Edits to an antibody Fv against a Xanthobacter 2Fe-2S iron-sulfur cluster-binding protein

The target was the 2Fe-2S iron-sulfur cluster-binding protein from Xanthobacter (residues unprefixed): MARFTVETRSGDRQEVSGRDGASLLKAIRKGGIEELTAQCGGGCACATCHVFVTFPAGLAAPQISPGESRMLATSAARSLASRLACQLKLEPAMEGMVVVIAPGEPGSF

The starting Fv (heavy chain H:, light chain L:, each numbered sequentially) was: VH: QVQLKESGPGLVAPSQSLSITCTVSGFSLTSYAVHWVRQPPGKGLEWLGVIYYKGNTRYNSALMSRLSINRDNSKSQVFLKLNSLQTDDTAIYYCARGGPYGSRYFDYWGQGTLVTVSA VL: DIQMTQSPASLSASVGETVTITCRASENIIDFLAWYQHKQGKSPQLLVYNMIRLAEGVPSRFSGSGSGTQFSLKINSLQPEDFGSYYCQHYFDPPYTFGGGTKLEIK

Predicted complex (target, then binder):
């Protein structure tokens, strides 16, 4: 179980929790934050589940696969903190991380 | 075309309240955040706060006891109110649009309005 | 609060020169940093966001770089329209503070 902060595009912050091994995307959506979408259904074929993640001190950021990196490269909002929420699996070491929902695509509002 | 324009009182006495109106055009306040920034004479820029597209606000903690931001979406106006003015509140006040789709950097700024706090 | 320390405070340069302005954050802000140009009598204008990305319409002679706490704005082949003041700003966590500014003057 990890508890973490999610900040929406409107600046609202909400605590979200999820089970070990659950995707970050599913945990955020179960928390009632519907603005984070996954048009490809979480198949790493789009960048609509784009978030910025600040991991807790001492945790090395999980590896970004070539497929995730390729999808993120399509976003004008890409940052060094960028992840696709569908590609992150929750683990206890992520307790206290901060997740910021990235700017939406045109028309995704 | 995106424009923002500030309108303020010019001169205000200490201990009174400042009210500035930011009138926007070319975008909807329900789709973009608006930020407030000030620049005291000869000094740098200071972020004051934001009103997000849903109408919720966040303020610079140094000013949050005196500062409020409100809006009227139908008039395309955002209002800054700063209470209990002191002479060091003298500054050029700007409103600025947050970037598209929830971005947090400012892509368009108003021209600014000078407010002088003096007895 | 995160403090932004910008240097130099002022800089004189000739047209055609390359200049670099630096900005240091008191905490790691990853790459959530923007650069603005502010000419006297005009509105500030966004140049760079997310550390390295040029805003729409900004000439490619502008470039941003950095890492975590240390950032630079570089202007290659300085043009007459580039003179004015430059500010960095972070947007990692409120308040979204600015650097103290750099005034770029023609030599």
């Amino acid at each position: 179980m990890a508890r973490f902060t999610v900040e929406t595009r409107s600046g609202d912050r909400q605590e979200v929790s999820g089970r070990d091994g659950a995707s970050l995307l599913k945990a955020i959506r179960k928390g009632g934050i519907e603005e984070l979408t996954a048009q490809c259904g979480g198949g790493c074929a789009c960048a609509t589940c784009h978030v910025f993640v600040t991991f807790p001190a001492g945790l090395a950021a999980p590896q970004i696969s070539p497929g995730e990196s390729r999808m993120l490269a399509t976003s004008a909002a890409r940052s060094l903190a960028s992840r696709l929420a569908c590609q992150l699996k929750l683990e206890p070491a992520m307790e206290g991380m901060v997740v910021v929902i990235a700017p939406g695509e045109p028309g995704s509002f | 075309q995106v424009q923002l324009k500030e309108s303020g009182p010019g001169l205000v006495a200490p201990s009174q309240s400042l009210s500035i109106t930011c009138t926007v055009s070319g975008f909807s306040l329900t789709s973009y955040a608006v930020h407030w920034v000030r620049q005291p004479p000869g000094k740098g820029l200071e972020w004051l706060g934001v009103i997000y597209y849903k109408g919720n606000t966040r303020y610079n903690s140094a000013l949050m006891s005196r500062l409020s931001i409100n809006r009227d979406n139908s008039k395309s106006q955002v209002f800054l109110k700063l209470n209990s003015l002191q002479t060091d509140d003298t500054a050029i006040y700007y409103c600025a649009r947050g970037g598209p789709y929830g971005s947090r950097y400012f892509d368009y700024w108003g021209q600014g309005t000078l407010v002088t706090v003096s007895a | 609060d995160i403090q932004m320390t910008q240097s130099p405070a002022s800089l004189s340069a000739s047209v055609g020169e390359t200049v670099t302005i630096t900005c240091r954050a008191s905490e790691n802000i990853i790459d959530f940093l923007a650069w603005y140009q502010h000419k006297q009598g005009k509105s500030p204008q966004l140049l760079v966001y997310n550390m390295i990305r040029l805003a729409e319409g900004v000439p490619s002679r502008f470039s941003g770089s950095g890492s975590g706490t240390q950032f630079s704005l570089k202007i290659n082949s300085l043009q007459p329209e580039d003179f004015g003041s430059y500010y960095c700003q972070h947007y990692f966590d409120p308040p979204y503070t600015f650097g103290g500014g750099t005034k770029l003057e023609i030599k």

All structures were computed, and every statement about binding rests on a prediction, not a measurement.

The first variant, H:Y32R in CDR-H1, was predicted to be neutral. Neither side chain held a steady contact with the target. Some light-chain contacts with A76 and A77 disappeared without evident cost, and the starting design was retained.

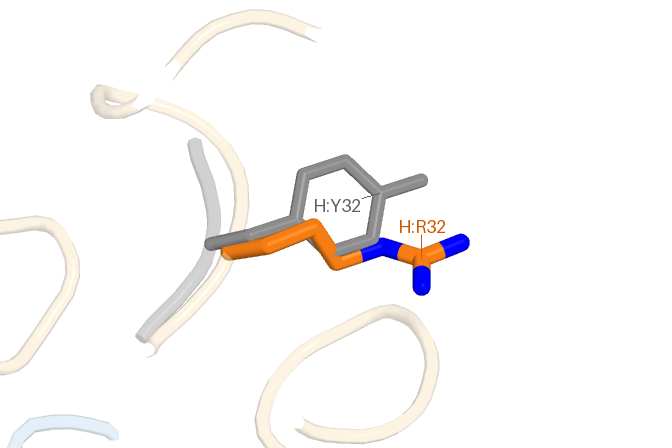
H:Y32R, with no target residue near enough to draw; close-ups show old side chains in gray, new ones in orange and target residues in blue. Only one of the repeated predictions is pictured each time, with dashes for its possible hydrogen bonds; the description keeps to bonds found in a majority of the models.

Combining H:S31D, H:Y32R and H:Y101A increased predicted affinity. In CDR-H3, H:Y101 had rested against P103, G104 and F109, with a backbone hydrogen bond to G104. The alanine only grazed that loop, while both new CDR-H1 residues brushed F109. However, H:G102 gained a backbone hydrogen bond to R9, and H:R104 reached V100. Removing the ring may have let CDR-H3 settle differently, although no edit could be credited alone. This became the best design so far.

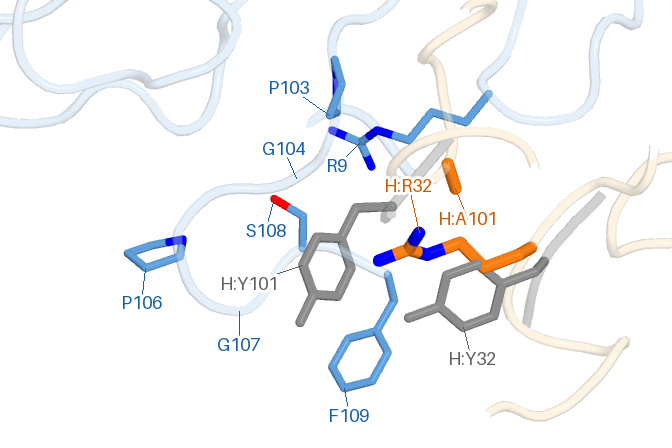
H:Y101A and H:Y32R with R9, P103, G104 and F109.

With H:A101I, L:D31I and L:R53Y, the modelled interaction became much weaker, and no reliable pose emerged. L:D31 in CDR-L1 had hydrogen-bonded to S79 and the L80 backbone, which an isoleucine side chain cannot do. L:R53 in CDR-L2 had bonded to the R78 backbone. Either loss could have mattered.

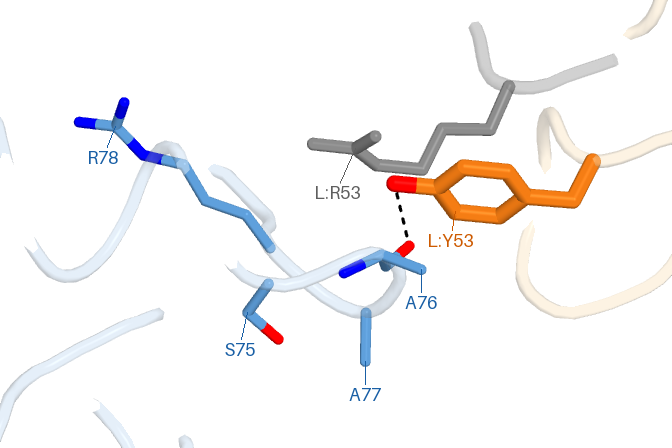
L:R53Y beside S75, A76, A77 and R78.

The variant carrying H:Y52R, H:R58N and L:D31T scored far below the best design so far and could not be placed with confidence. In CDR-H2, it gave up a ring lying against S10 and G11 and an arginine bonded to the G11 backbone. Threonine kept L:31 polar but removed its charge.

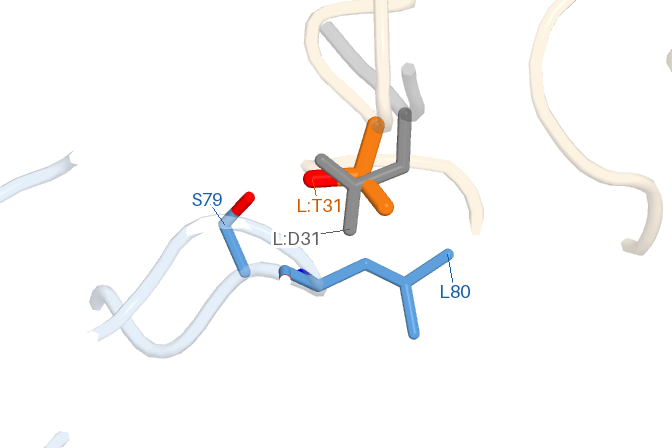
L:D31T near S79 and L80, overlaid on the earlier pose.

Together, H:R32Y, H:Y53E and L:Y49R were predicted to be strongly deleterious. H:Y32 lost touch with F109, and glutamate scarcely reached R9 and S10, where H:Y53 had packed. Framework residue L:49 still bonded to the A76 backbone. The pose shifted, breaking the bonds from H:N56 to S10 and H:G102 to R9, which suggested a disturbed grip on that loop.

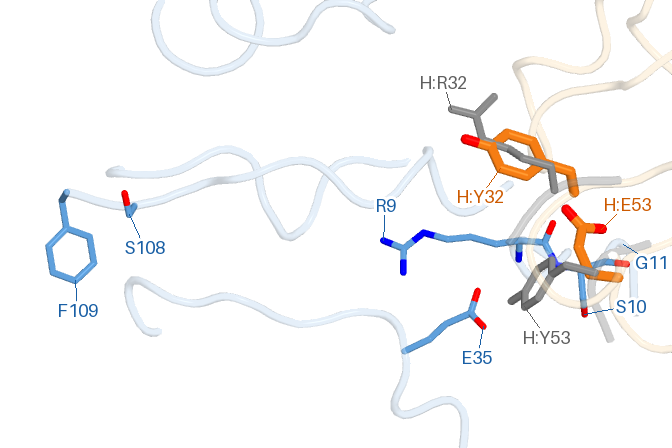
H:Y53E and H:R32Y with R9, S10, E35 and F109.

H:A101D alone sharply decreased predicted affinity and left the pose uncertain. The alanine had sat lightly against R9, P103, G104 and F109. Despite the nearby arginine, a carboxylate may have been too costly to strip of water beside proline and phenylalanine.

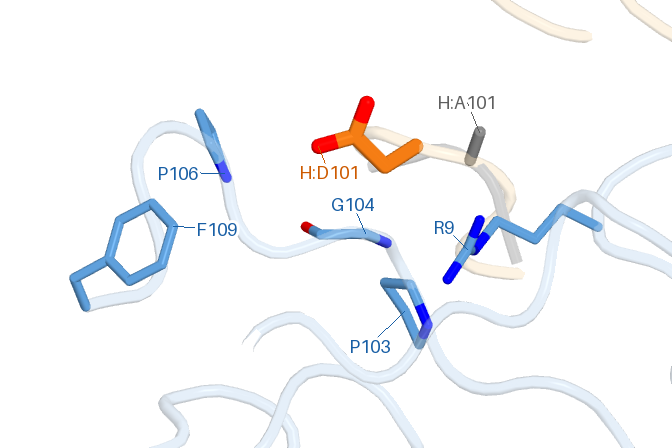
H:A101D among R9, P103, G104, P106 and F109.

The edits H:N56H, L:I30W and L:D31F made the modelled interaction far weaker, with no dependable pose. H:N56 had hydrogen-bonded to D12 and the S10 backbone, L:I30 had lain against L80 and A81, and L:D31 had bonded to S79 and L80. Larger rings at all three sites plausibly disrupted these close fits.

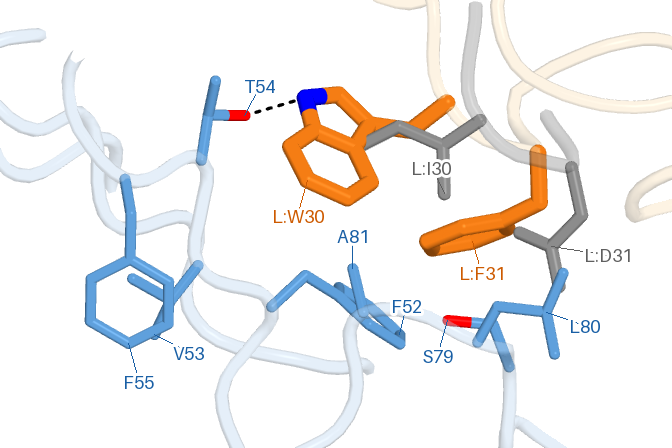
L:D31F and L:I30W near F52, S79, L80 and A81.

A variant with H:D31S, H:G99Y and H:A101I scored above the best design so far and replaced it. H:I101 packed against R9 and E105 and restored the backbone bond to G104. H:Y99 grazed E105, while the restored H:S31 made no steady contact. H:R32 now formed a salt bridge with E105, and H:P100 and H:S103 met G104 and P103. Closer engagement of this loop apparently outweighed losing the contacts of H:G102 with R9 and H:R104 with V100.

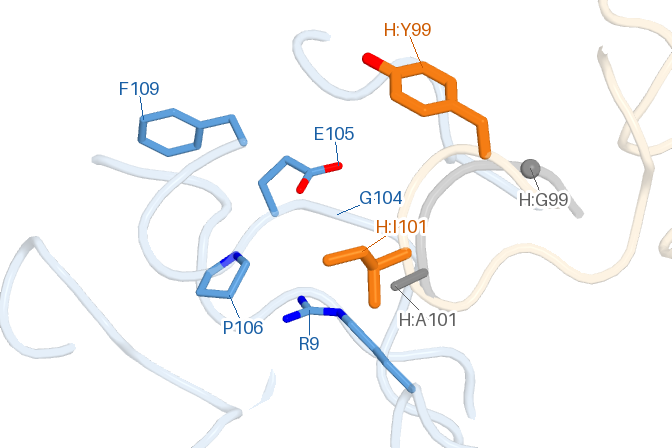
H:A101I and H:G99Y with R9, G104, E105 and P106.

The reversion H:R32Y decreased predicted affinity. The salt bridge to E105 vanished, tyrosine found no partner, and H:P100 left G104. The arginine, neutral when first tried, thus seemed useful once the remodelled CDR-H3 brought the target within its reach.

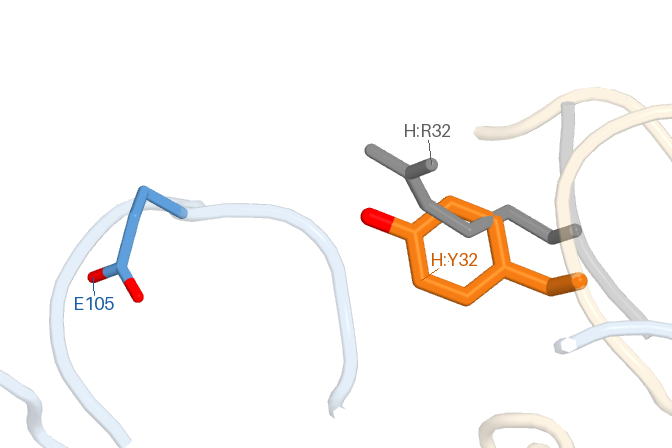
H:R32Y beside E105.

H:Y53T, H:P100G and L:D93P were jointly predicted to be highly deleterious, and the complex had no trustworthy pose. They removed a ring on S10, a proline against P103 and G104, and the salt bridge from L:D93 in CDR-L3 to R13. Their separate costs could not be resolved.

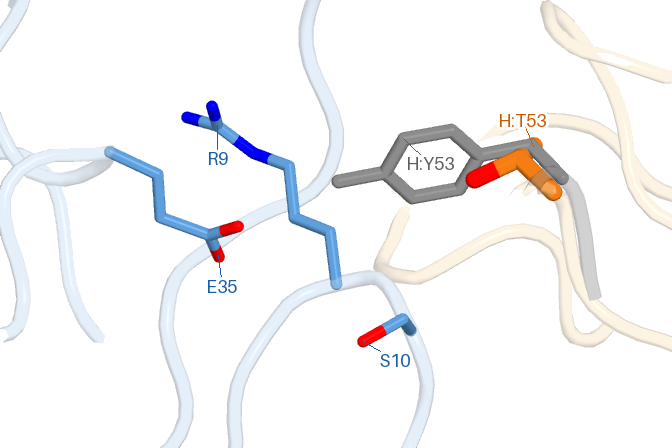
H:Y53T near R9, S10 and E35, overlaid on the earlier pose.

On its own, L:D31R made the modelled interaction much weaker, leaving no reliable placement. Aspartate had fitted against S79 and L80 and hydrogen-bonded to both. Arginine is longer, positive and a hydrogen-bond donor, so this site probably required a compact acceptor. That would also fit the earlier results with isoleucine, threonine and phenylalanine.

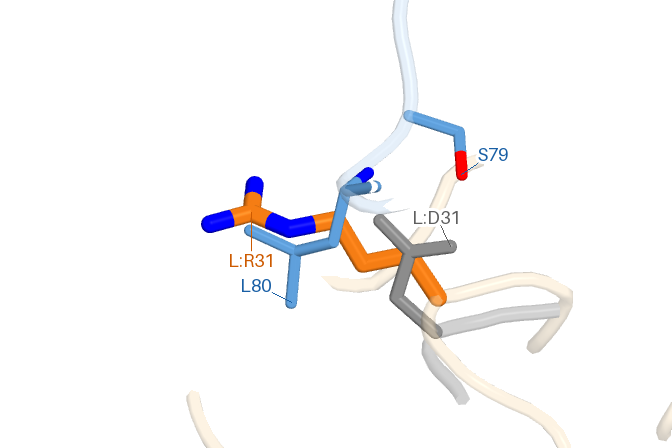
L:D31R near S79 and L80, overlaid on the earlier pose.

Predicted affinity fell steeply with H:N56F, H:I101K and L:I30L, and the pose was unresolved. Phenylalanine could not reproduce the bonds of H:N56 to S10 and D12. Lysine put a positive charge where isoleucine had packed against R9 and E105, and leucine changed the branching beside L80 and A81.

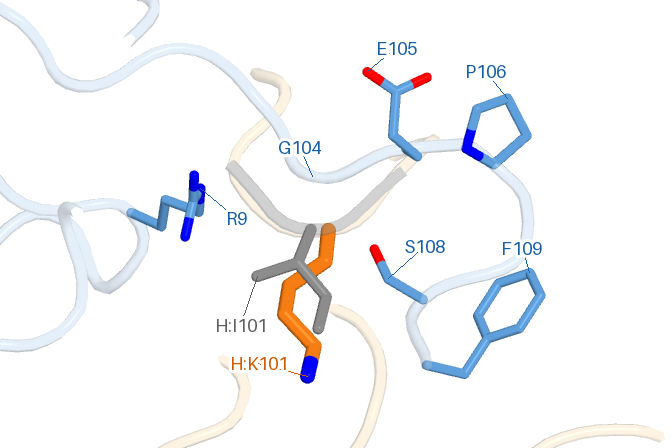
H:I101K with R9, G104, E105 and F109.

H:I101Y, which restored the original residue, scored below the best design so far. Tyrosine lay against P106 but lost the packing on R9 and E105 and the backbone bond to G104, and H:P100 also left G104. The ring had made that bond in the starting design, so it presumably fitted less well in the edited loop.

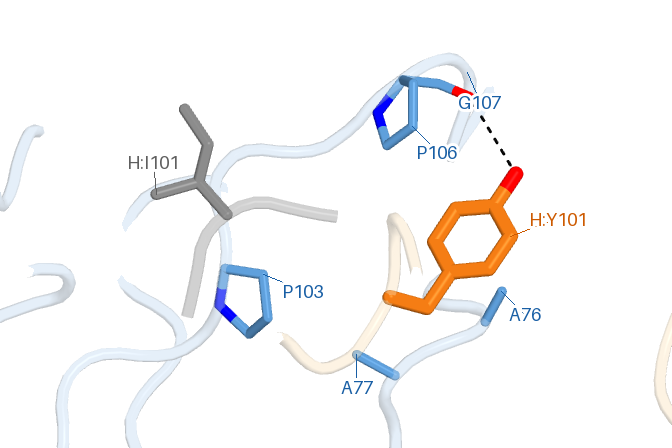
H:I101Y near P103, P106 and G107, with the earlier binder overlaid on the new pose.

The light-chain edits L:D31T, L:F32M and L:Y49W greatly decreased predicted affinity and gave no credible pose. Besides the aspartate, they removed an aromatic ring seated on F52, S79 and A81 and the hydroxyl bonded to the A76 backbone. All three weakened links might have contributed.

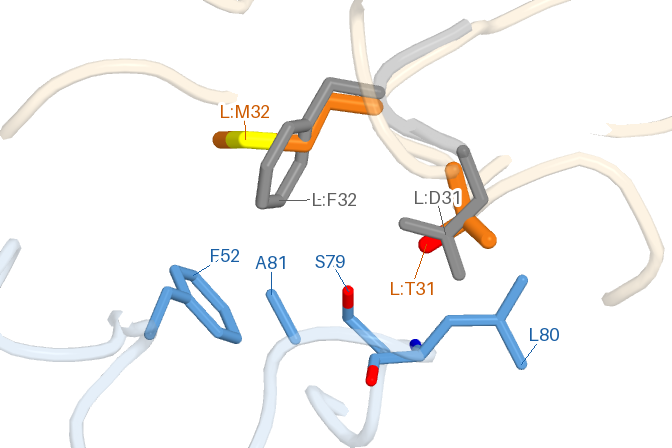
L:D31T and L:F32M near F52, S79, L80 and A81, overlaid on the earlier pose.

With H:P100A, the modelled interaction got stronger. Proline had touched P103 and G104, whereas alanine packed against P106, as H:Y99 now did too. H:R32 exchanged its E105 salt bridge for hydrogen bonds to the P106 and S108 backbones, while H:I101 left R9 and L:F32 left S79. Releasing the proline's backbone constraint may have allowed a better fit around P106. The edit was carried forward.

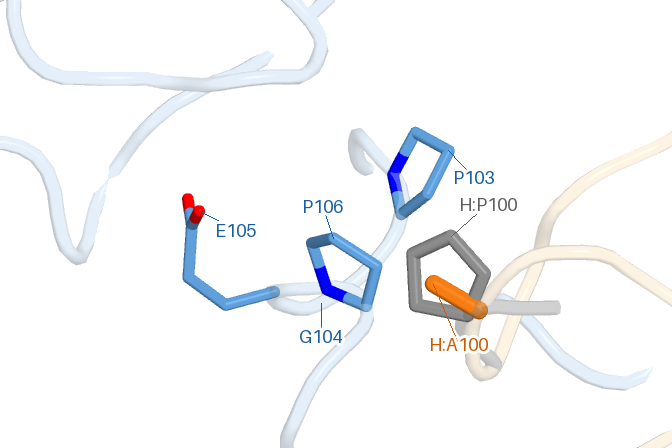
H:P100A beside P103, G104, E105 and P106.

The combination of H:R58Q, H:R104Y and L:D31H scored far below this design, and its pose was uncertain. H:R58 had only skimmed G11, so the likelier causes were the loss of the salt bridge from H:R104 to E7 and the replacement of L:D31.

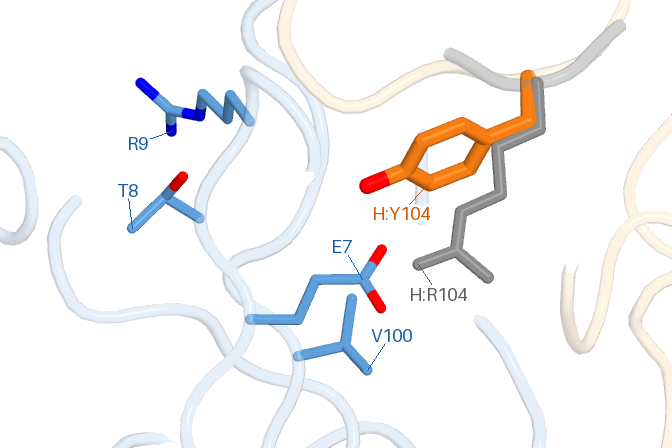
H:R104Y near E7, T8, R9 and V100, overlaid on the earlier pose.

H:Y52F, H:I101V and L:R53D together were predicted to be strongly deleterious. Phenylalanine preserved the packing on S10 and G11, and valine kept the G104 bond and reached R9. Aspartate, however, lost the bonds of L:R53 to the S75 and A76 backbones. L:Y49 also lost its bond to A76, and L:N50 traded A77 and R78 for A76. A negative charge facing backbone carbonyls was the most plausible cause, though it was not tested alone.

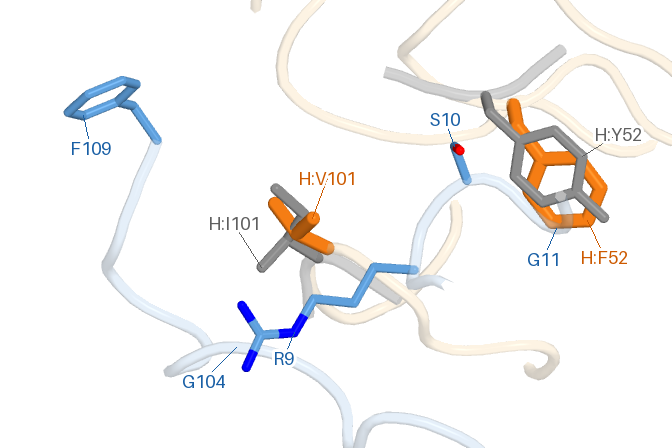
H:I101V and H:Y52F with R9, S10, G11 and G104.

With H:R32Y, H:A100Y and H:I101G, the modelled interaction weakened greatly. H:Y100 spread across G104, E105 and P106, but H:Y32 lost the arginine's bonds to P106 and S108, and H:G101 lost the bond to G104. L:R53 also released S75. Broader packing apparently did not compensate for these hydrogen bonds.

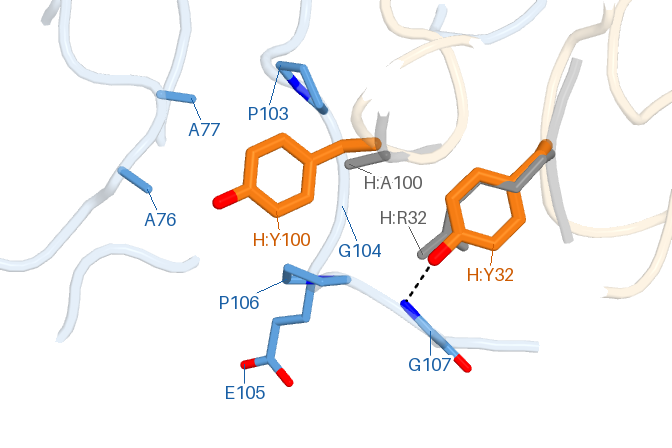
H:A100Y and H:R32Y near P103, G104, E105 and P106.

The best design overall carried H:Y32R, H:G99Y, H:P100A and H:Y101I. It scored far above the start, with a confidently predicted interface, and its sequence was: VH: QVQLKESGPGLVAPSQSLSITCTVSGFSLTSRAVHWVRQPPGKGLEWLGVIYYKGNTRYNSALMSRLSINRDNSKSQVFLKLNSLQTDDTAIYYCARGYAIGSRYFDYWGQGTLVTVSA VL: DIQMTQSPASLSASVGETVTITCRASENIIDFLAWYQHKQGKSPQLLVYNMIRLAEGVPSRFSGSGSGTQFSLKINSLQPEDFGSYYCQHYFDPPYTFGGGTKLEIK

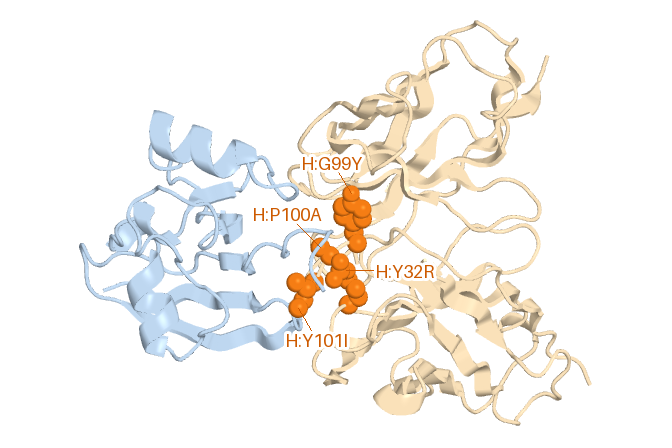
The final complex, with the target in pale blue, the binder in pale orange and the changed side chains as orange spheres.

Along the target's G104 to S108 loop, the predictions favored arginine at H:32 for backbone hydrogen bonds, alanine over proline at H:100 against P106, and isoleucine over tyrosine at H:101, whose backbone bonded to G104. H:Y99 also packed on P106 but was never tested alone. Along S75 to A81, they favored a compact, negative acceptor at L:31, with the donors L:Y49, L:N50 and L:R53 facing the backbone and nonpolar L:I30 and L:F32 covering A81 and F52.

Around E7 to R13, the preferred design kept aromatic rings at H:52 and H:53, hydrogen bonds from H:N56, and salt bridges from H:R104 to E7 and L:D93 to R13, although these positions were only changed in combination. The predictions argued most directly against arginine at L:31, aspartate at H:101 and a return to tyrosine at H:32 or H:101 in the remodelled interface, and less directly against a negative charge at L:53.